Client: The target is a DUF3764 domain-containing protein from Alphaproteobacteria: MIATFSFKISNSFDEWAAFYDNDISEKKDLLESLSIKPMFRASNVDAPDEVIICWETPNREIIEEFMAQNEANIAQSGHIIESTTLKFFQHS

The starting antibody Fv, numbered sequentially along each chain, is: VH: QVQLVESGGNVVQPGRSLRLSCTASGFTFSDSIMHWVRQAPDKGLEWVAIIFKDDGFRFYADSVKGRFTISRDNSKDTLYLQMNSLRAEDTAVYYCAKDKGEKSVLAGMDVWGQGTTVTVSS VL: DIQMTQSPSTLSASVGDRVTITCRASQSVDDKLAWYQQKPGKAPKLLIYKASTLQSGVPSRFSGSGSGTEFTLTISGLQPDDFATYYCQQYYPPHTFGQGTKVEIK

The predicted pose of the binder on its target:
């Protein structure tokens, strides 16, 4: 299934993305163990402080638990936690 | 020789706490993914918790979430299960187990300890 | 949580029989399924992982098949050592076991 996160950032997209890309690289082994596949990151062209990320995941519980345990680290990226919308989509 | 040895099982009253230990030998413990699994008397296996290597990511069965904490001390090659607010339904043999997985890919539990018995009764 | 349902709960068989145990997942687990054997008073033993890969040292009369939501453990030519309880387990966190299948002598 596909998980999407839409959220606001308190910094620039370039700053947030640099943190995000480094974090994904550092967690490569963990993400593989959980069968999480990062797909893309993007900013809203009309609202540059809005970001979307997309991951492939086996189930909801893996994503929800990953987010819960990683919250403090995510908050350091500039990601405004309370602005987050998490949605799950069936892969065709 | 790969080996896991559990300890700390006891008879305790409901509402009390207990800490289980699992000492590992014969493999690089800090690279391992570790589990706790329990089995109530005359019942099936119930998975309890997993802890991943190095970063300490953890998952729990719903039945123990908020009451149990899995942890590790890589300097002592030791896995722990802290069990708080114990209930009668937590009565079981508790096994520690090593995941077969290489380079963080999960593949089932190929090494098991002998188990340690926890009894929760008034 | 992903629920794992095994059938049958109990199975009576004779030495030499072909035995089939099924395991059904409430949602797809791809090939992330393991089978274990357990004898009374002993820890479980891994038989099969990745749905169909035989663990080292496990006799070739054991085989696994399936993917997604339906899985099968087969014992071809049941031996006296095979009378035990068998569990399936999906291993996407949080992990879940099936309720077990006891294989008894007929």
């Amino acid at each position: 299934m596909i998980a999407t996160f839409s959220f606001k950032i308190s910094n620039s997209f370039d700053e947030w993305a640099a943190f995000y890309d480094n974090d994904i690289s550092e967690k490569k082994d963990l993400l593989e163990s959980l069968s999480i596949k990062p797909m893309f990151r993007a900013s809203n062209v009309d609202a540059p402080d809005e970001v979307i990320i997309c991951w492939e995941t086996p189930n909801r519980e893996i994503i929800e638990e990953f987010m819960a345990q990683n919250e403090a680290n995510i908050a350091q990226s500039g990601h405004i936690i309370e602005s987050t919308t998490l949605k799950f989509f069936q892969h065709s | 020789q790969v080996q896991l040895v559990e300890s700390g099982g006891n008879v305790v009253q409901p509402g009390r706490s207990l800490r289980l230990s699992c000492t590992a030998s014969g493999f690089t413990f800090s690279d391992s993914i570790m589990h706790w699994v329990r089995q109530a008397p005359d019942k099936g296996l119930e998975w309890v918790a997993i802890i991943f290597k190095d970063d300490g990511f953890r998952f729990y069965a719903d039945s123990v979430k908020g009451r149990f904490t899995i942890s590790r001390d890589n300097s002592k090659d030791t896995l722990y299960l802290q069990m708080n607010s114990l209930r009668a339904e937590d009565t079981a043999v508790y096994y520690c187990a090593k995941d077969k997985g290489e380079k963080s890919v999960l593949a089932g539990m190929d090494v098991w300890g002998q188990g340690t018995t926890v009894t929760v009764s008034s | 949580d992903i629920q794992m349902t095994q059938s049958p709960s109990t199975l009576s068989a004779s030495v030499g029989d072909r035995v089939t145990i099924t395991c059904r997942a409430s949602q797809s687990v791809d090939d992330k399924l393991a089978w274990y054997q357990q004898k009374p008073g002993k820890a479980p033993k891994l038989l099969i992982y990745k749905a169909s890969t035989l663990q080292s040292g496990v006799p070739s009369r054991f085989s696994g098949s399936g993917s997604g939501t339906e899985f099968t453990l087969t014992i071809s030519g049941l031996q006296p050592d095979d009378f035990a309880t068998y569990y399936c387990q999906q291993y996407y966190p949080p992990h879940t076991f099936g309720q077990g299948t006891k294989v008894e002598i007929k």

Where is the site?

Consultant: It spans helical target residues from E26 to L34 and I62 to N70, plus loop residues S35, P58 and N59. All structures and binding changes here come from computer predictions, not lab measurements.

Client: Heavy-chain F57 packs against target L30, F66 and Q69, and heavy-chain F59 against I62 and E65. Does F57T with F59M reduce binding?

Consultant: Yes, predicted binding falls sharply, and the mutant has no reliable placement. Removing both rings probably strips the cover from a hydrophobic patch, though their effects can't be separated.

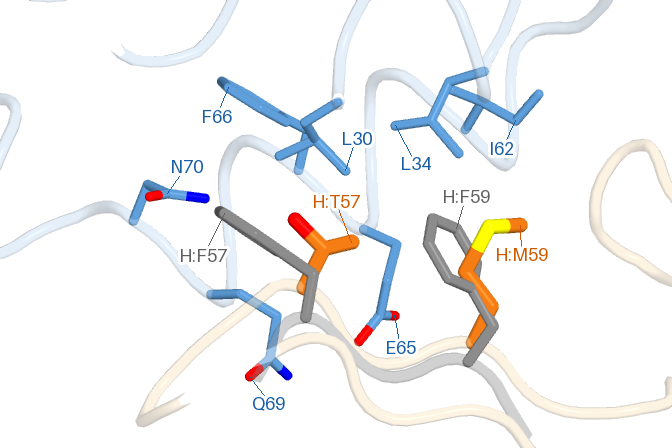
Heavy-chain F57T and F59M near target L30, I62 and F66, with old side chains gray, new ones orange and target residues blue. In every panel, a dashed line is a polar contact in that particular model; the text goes by what most predictions agree on, which may be fewer bonds.

Client: Heavy-chain R58 hydrogen-bonds to target Q69 through its backbone. Up, down or flat for R58H?

Consultant: Up, as predicted, making this the current lead. Histidine keeps that bond, adds another and packs against Q69, while heavy-chain D54 gains contact with target L30. A compact polar ring seems to suit the glutamine.

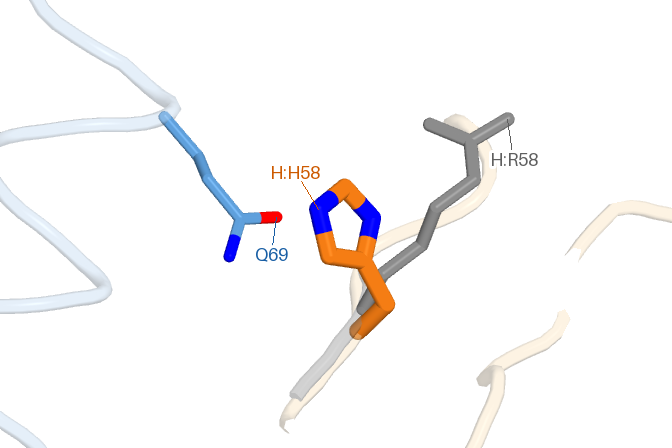
Heavy-chain R58H beside target Q69.

Client: Heavy-chain I33 grazes target S33, and light-chain Y92 rests on S35 and P58. Does I33L with Y92F cost us anything?

Consultant: Yes, predicted binding drops. The leucine makes no lasting contact, F92 shifts from P58 toward target L34, and heavy-chain S104 loses a backbone bond to S33. Either mutation could be unsettling the neighboring loops.

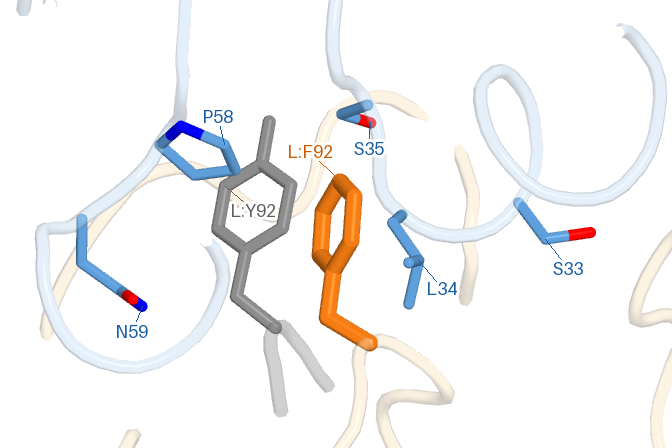
Light-chain Y92F near target L34, S35 and P58.

Client: Heavy-chain L106 only brushes target S33. How does L106A compare with the current lead?

Consultant: It is predicted to bind more weakly. A106 gains a backbone bond to S33, but heavy-chain S104 loses one. Leucine's bulk may help support this loop, CDR-H3.

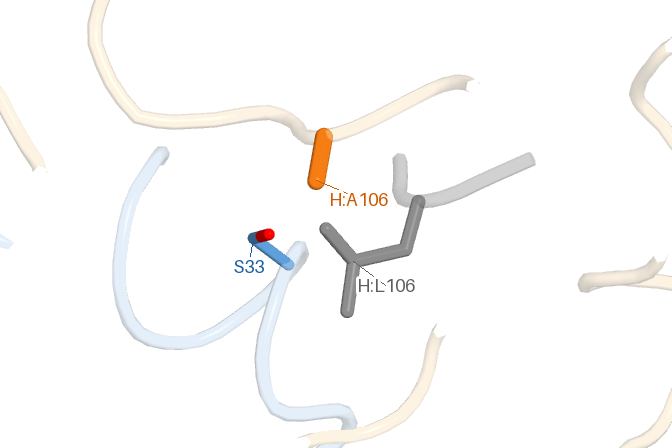
Heavy-chain L106A beside target S33.

Client: Heavy-chain G101 has no stable target contact; light-chain P93 packs on target I62 and makes a backbone bond to N59. Does binding survive G101Q with P93L?

Consultant: Yes, it is predicted to improve, and this becomes the current lead. Q101 stays off the target and L93 keeps proline's contacts. Heavy-chain S104 trades its S33 bonds for packing on target D29, and heavy-chain V105 reaches E32. The loops may settle better, but neither mutation can take sole credit.

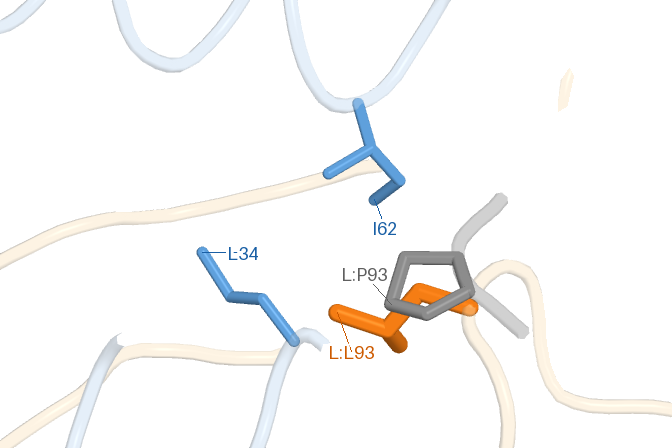
Light-chain P93L near target L34 and I62.

Client: Heavy-chain L106 now packs on target S33 and bonds to it through the backbone. Can you tell me whether L106F damages the interface?

Consultant: Yes, modelled binding suffers. Phenylalanine still touches S33 but loses the bond, although heavy-chain S104 gains one. The ring may be too bulky here.

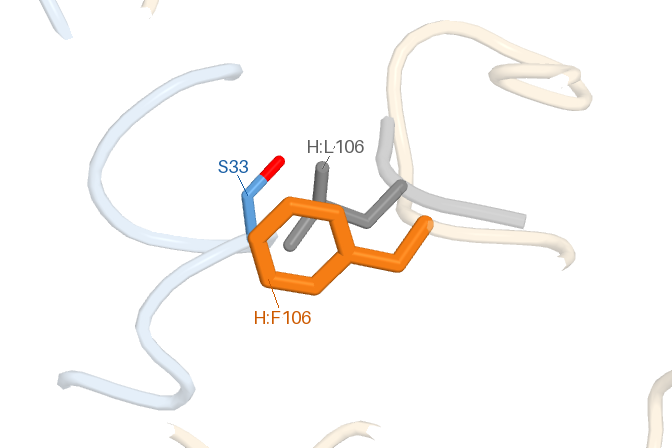
Heavy-chain L106F beside target S33.

Client: Heavy-chain S104 lies against target D29, and L106 against S33. Does S104L with L106V reduce binding?

Consultant: No, predicted binding holds. Both keep their contacts, suggesting valine can stand in for leucine, but the current lead stays.

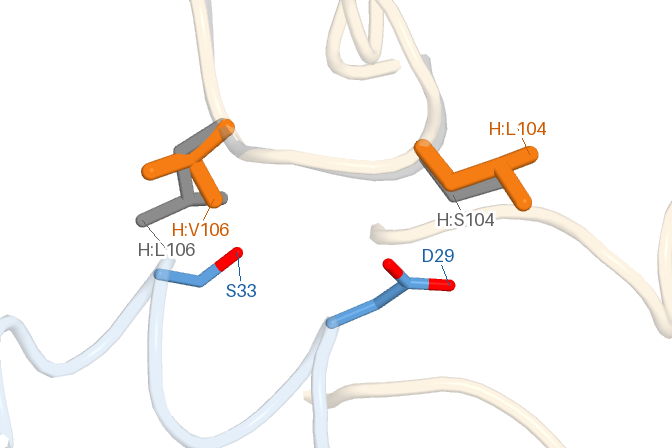
Heavy-chain S104L and L106V near target D29 and S33.

Client: Heavy-chain F57 covers target L30, L34, E65, F66 and Q69; light-chain L93 contacts N59 and I62. Up, down or flat for F57V with L93D?

Consultant: Flat in the prediction, so neither is kept. Valine touches only L30. However, D93 packs on target P58 and hydrogen-bonds to N59, while light-chain K32 bonds to target E32 and S35. These polar gains may offset the lost packing.

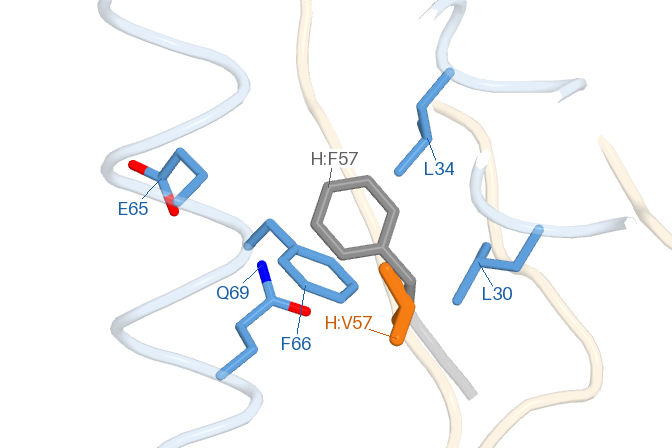
Heavy-chain F57V near target L30, L34 and F66.

Client: With heavy-chain F57 on that same patch and heavy-chain L106 on target S33, does F57K with L106H cost us anything?

Consultant: Yes, a great deal of predicted binding, and no dependable pose emerges. A charge on the hydrophobic patch and a ring at 106 are both plausible causes.

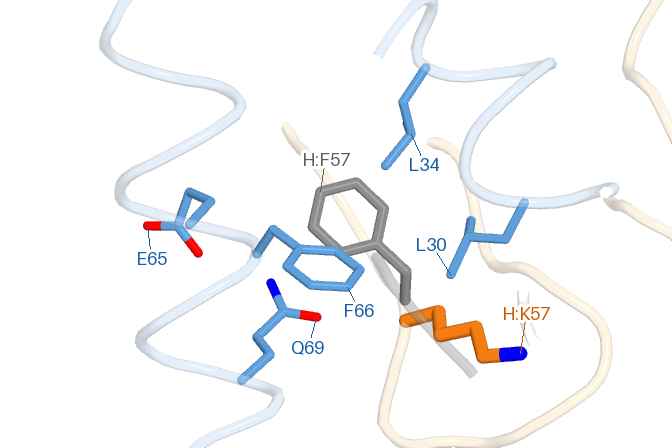
Heavy-chain F57K laid onto the current lead's pose, near target L30, L34 and F66.

Client: Heavy-chain G56 hardly touches target Q69. How does G56F compare with the current lead?

Consultant: It is predicted to bind about equally, and isn't kept. Nearby contacts shuffle, but the ring itself only skims Q69, so it probably adds little.

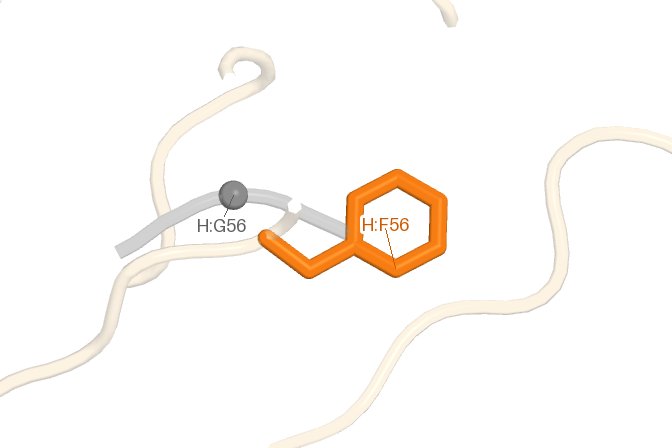
Heavy-chain G56F, with no target residue close enough to draw.

Client: Heavy-chain G56 sits at that edge, and heavy-chain S104 against target D29. Does binding survive G56N with S104D?

Consultant: Yes, modelled binding is intact, with no change of lead. N56 remains peripheral, and D104 packs on D29 despite their like charges. Both positions appear tolerant.

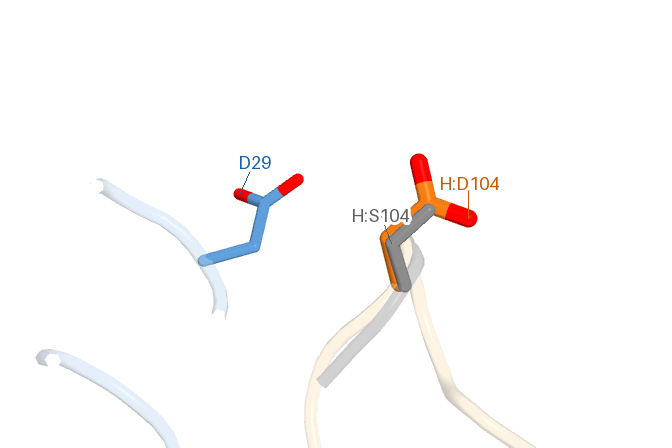
Heavy-chain S104D beside target D29.

Client: Heavy-chain V105 nestles against target D29, E32 and S33. Would V105H damage the interface?

Consultant: Yes, binding is expected to suffer. Histidine merely grazes E32, and heavy-chain L106 loses hold of S33, although S104 gains hydrogen bonds. Valine's compact shape probably fits this helix better.

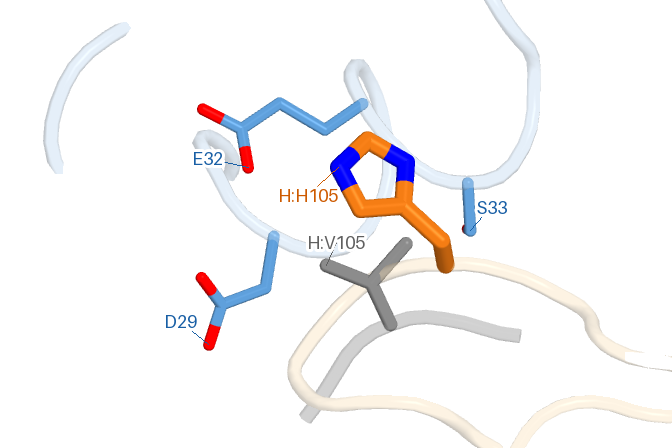
Heavy-chain V105H near target D29, E32 and S33.

Client: Heavy-chain H58 bonds to and packs on target Q69, while heavy-chain Q101 makes no steady contact. Does H58K with Q101D reduce binding?

Consultant: Yes, predicted binding declines. Lysine keeps only the backbone bond, as arginine did, which supports histidine's value. D101 stays off the target but may contribute, since heavy-chain V105 and L106 lose contact with S33.

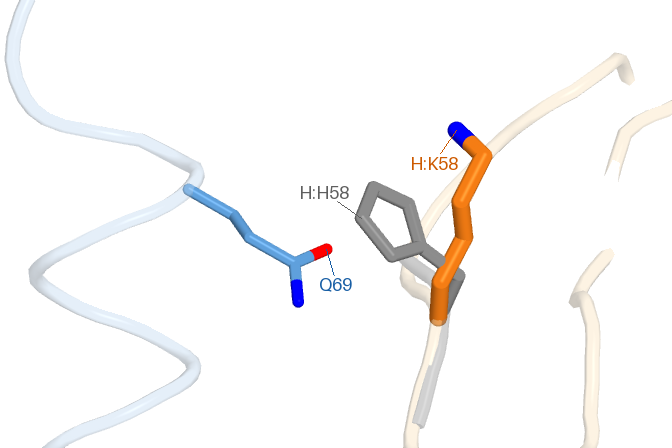
Heavy-chain H58K beside target Q69.

Client: Heavy-chain L106 has its packing and backbone bond with target S33. Up, down or flat for L106Y?

Consultant: Down, by prediction. Tyrosine keeps the bond but loses the packing. Alongside alanine and phenylalanine, this suggests a preference for a medium-sized aliphatic side chain.

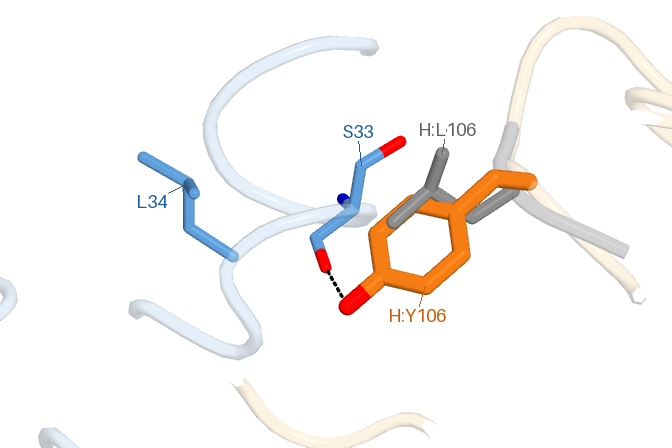
Heavy-chain L106Y near target S33 and L34.

Client: Light-chain P94 has no persistent target contact in the current lead. Does P94L cost us anything?

Consultant: No, it gains predicted binding and is kept. Leucine packs on target I62, plausibly extending the hydrophobic contact. Heavy-chain F57 also picks up target K27 and N70, while heavy-chain F59 takes over L34.

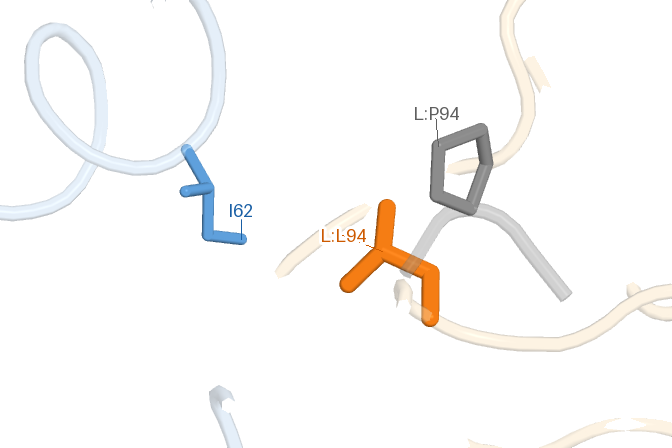
Light-chain P94L beside target I62.

Client: Which design is best overall?

Consultant: That last mutant, carrying heavy-chain R58H and G101Q with light-chain P93L and P94L. It is predicted to bind far better than the start, with a confidently modelled interface: VH: QVQLVESGGNVVQPGRSLRLSCTASGFTFSDSIMHWVRQAPDKGLEWVAIIFKDDGFHFYADSVKGRFTISRDNSKDTLYLQMNSLRAEDTAVYYCAKDKQEKSVLAGMDVWGQGTTVTVSS VL: DIQMTQSPSTLSASVGDRVTITCRASQSVDDKLAWYQQKPGKAPKLLIYKASTLQSGVPSRFSGSGSGTEFTLTISGLQPDDFATYYCQQYYLLHTFGQGTKVEIK

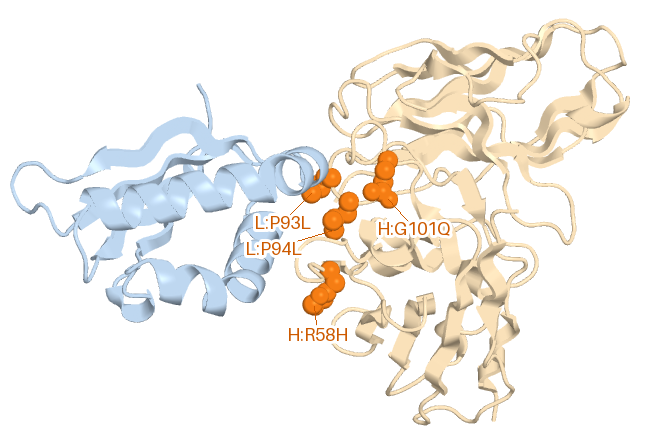
The final complex, with the target pale blue, the binder pale orange and changed side chains as orange spheres.

Client: So what does this target want from a binder?

Consultant: The predictions favor hydrophobic cover over target L30, L34, I62 and F66, supplied by phenylalanines at heavy-chain 52, 57 and 59 and leucine at light-chain 94. They favor histidine at heavy-chain 58 for target Q69, and branched aliphatic residues at heavy-chain 105 and 106 against the helix around S33. Light-chain K32, Y92 and L93 hold the neighboring target loops through hydrogen bonds and packing, while heavy-chain 56 and 104 look permissive.

On the heavy chain, they argue against alanine or aromatic rings at 106 and histidine at 105. Polar residues at 57 and lysine at 58 also look unfavorable, though those appear only alongside other mutations.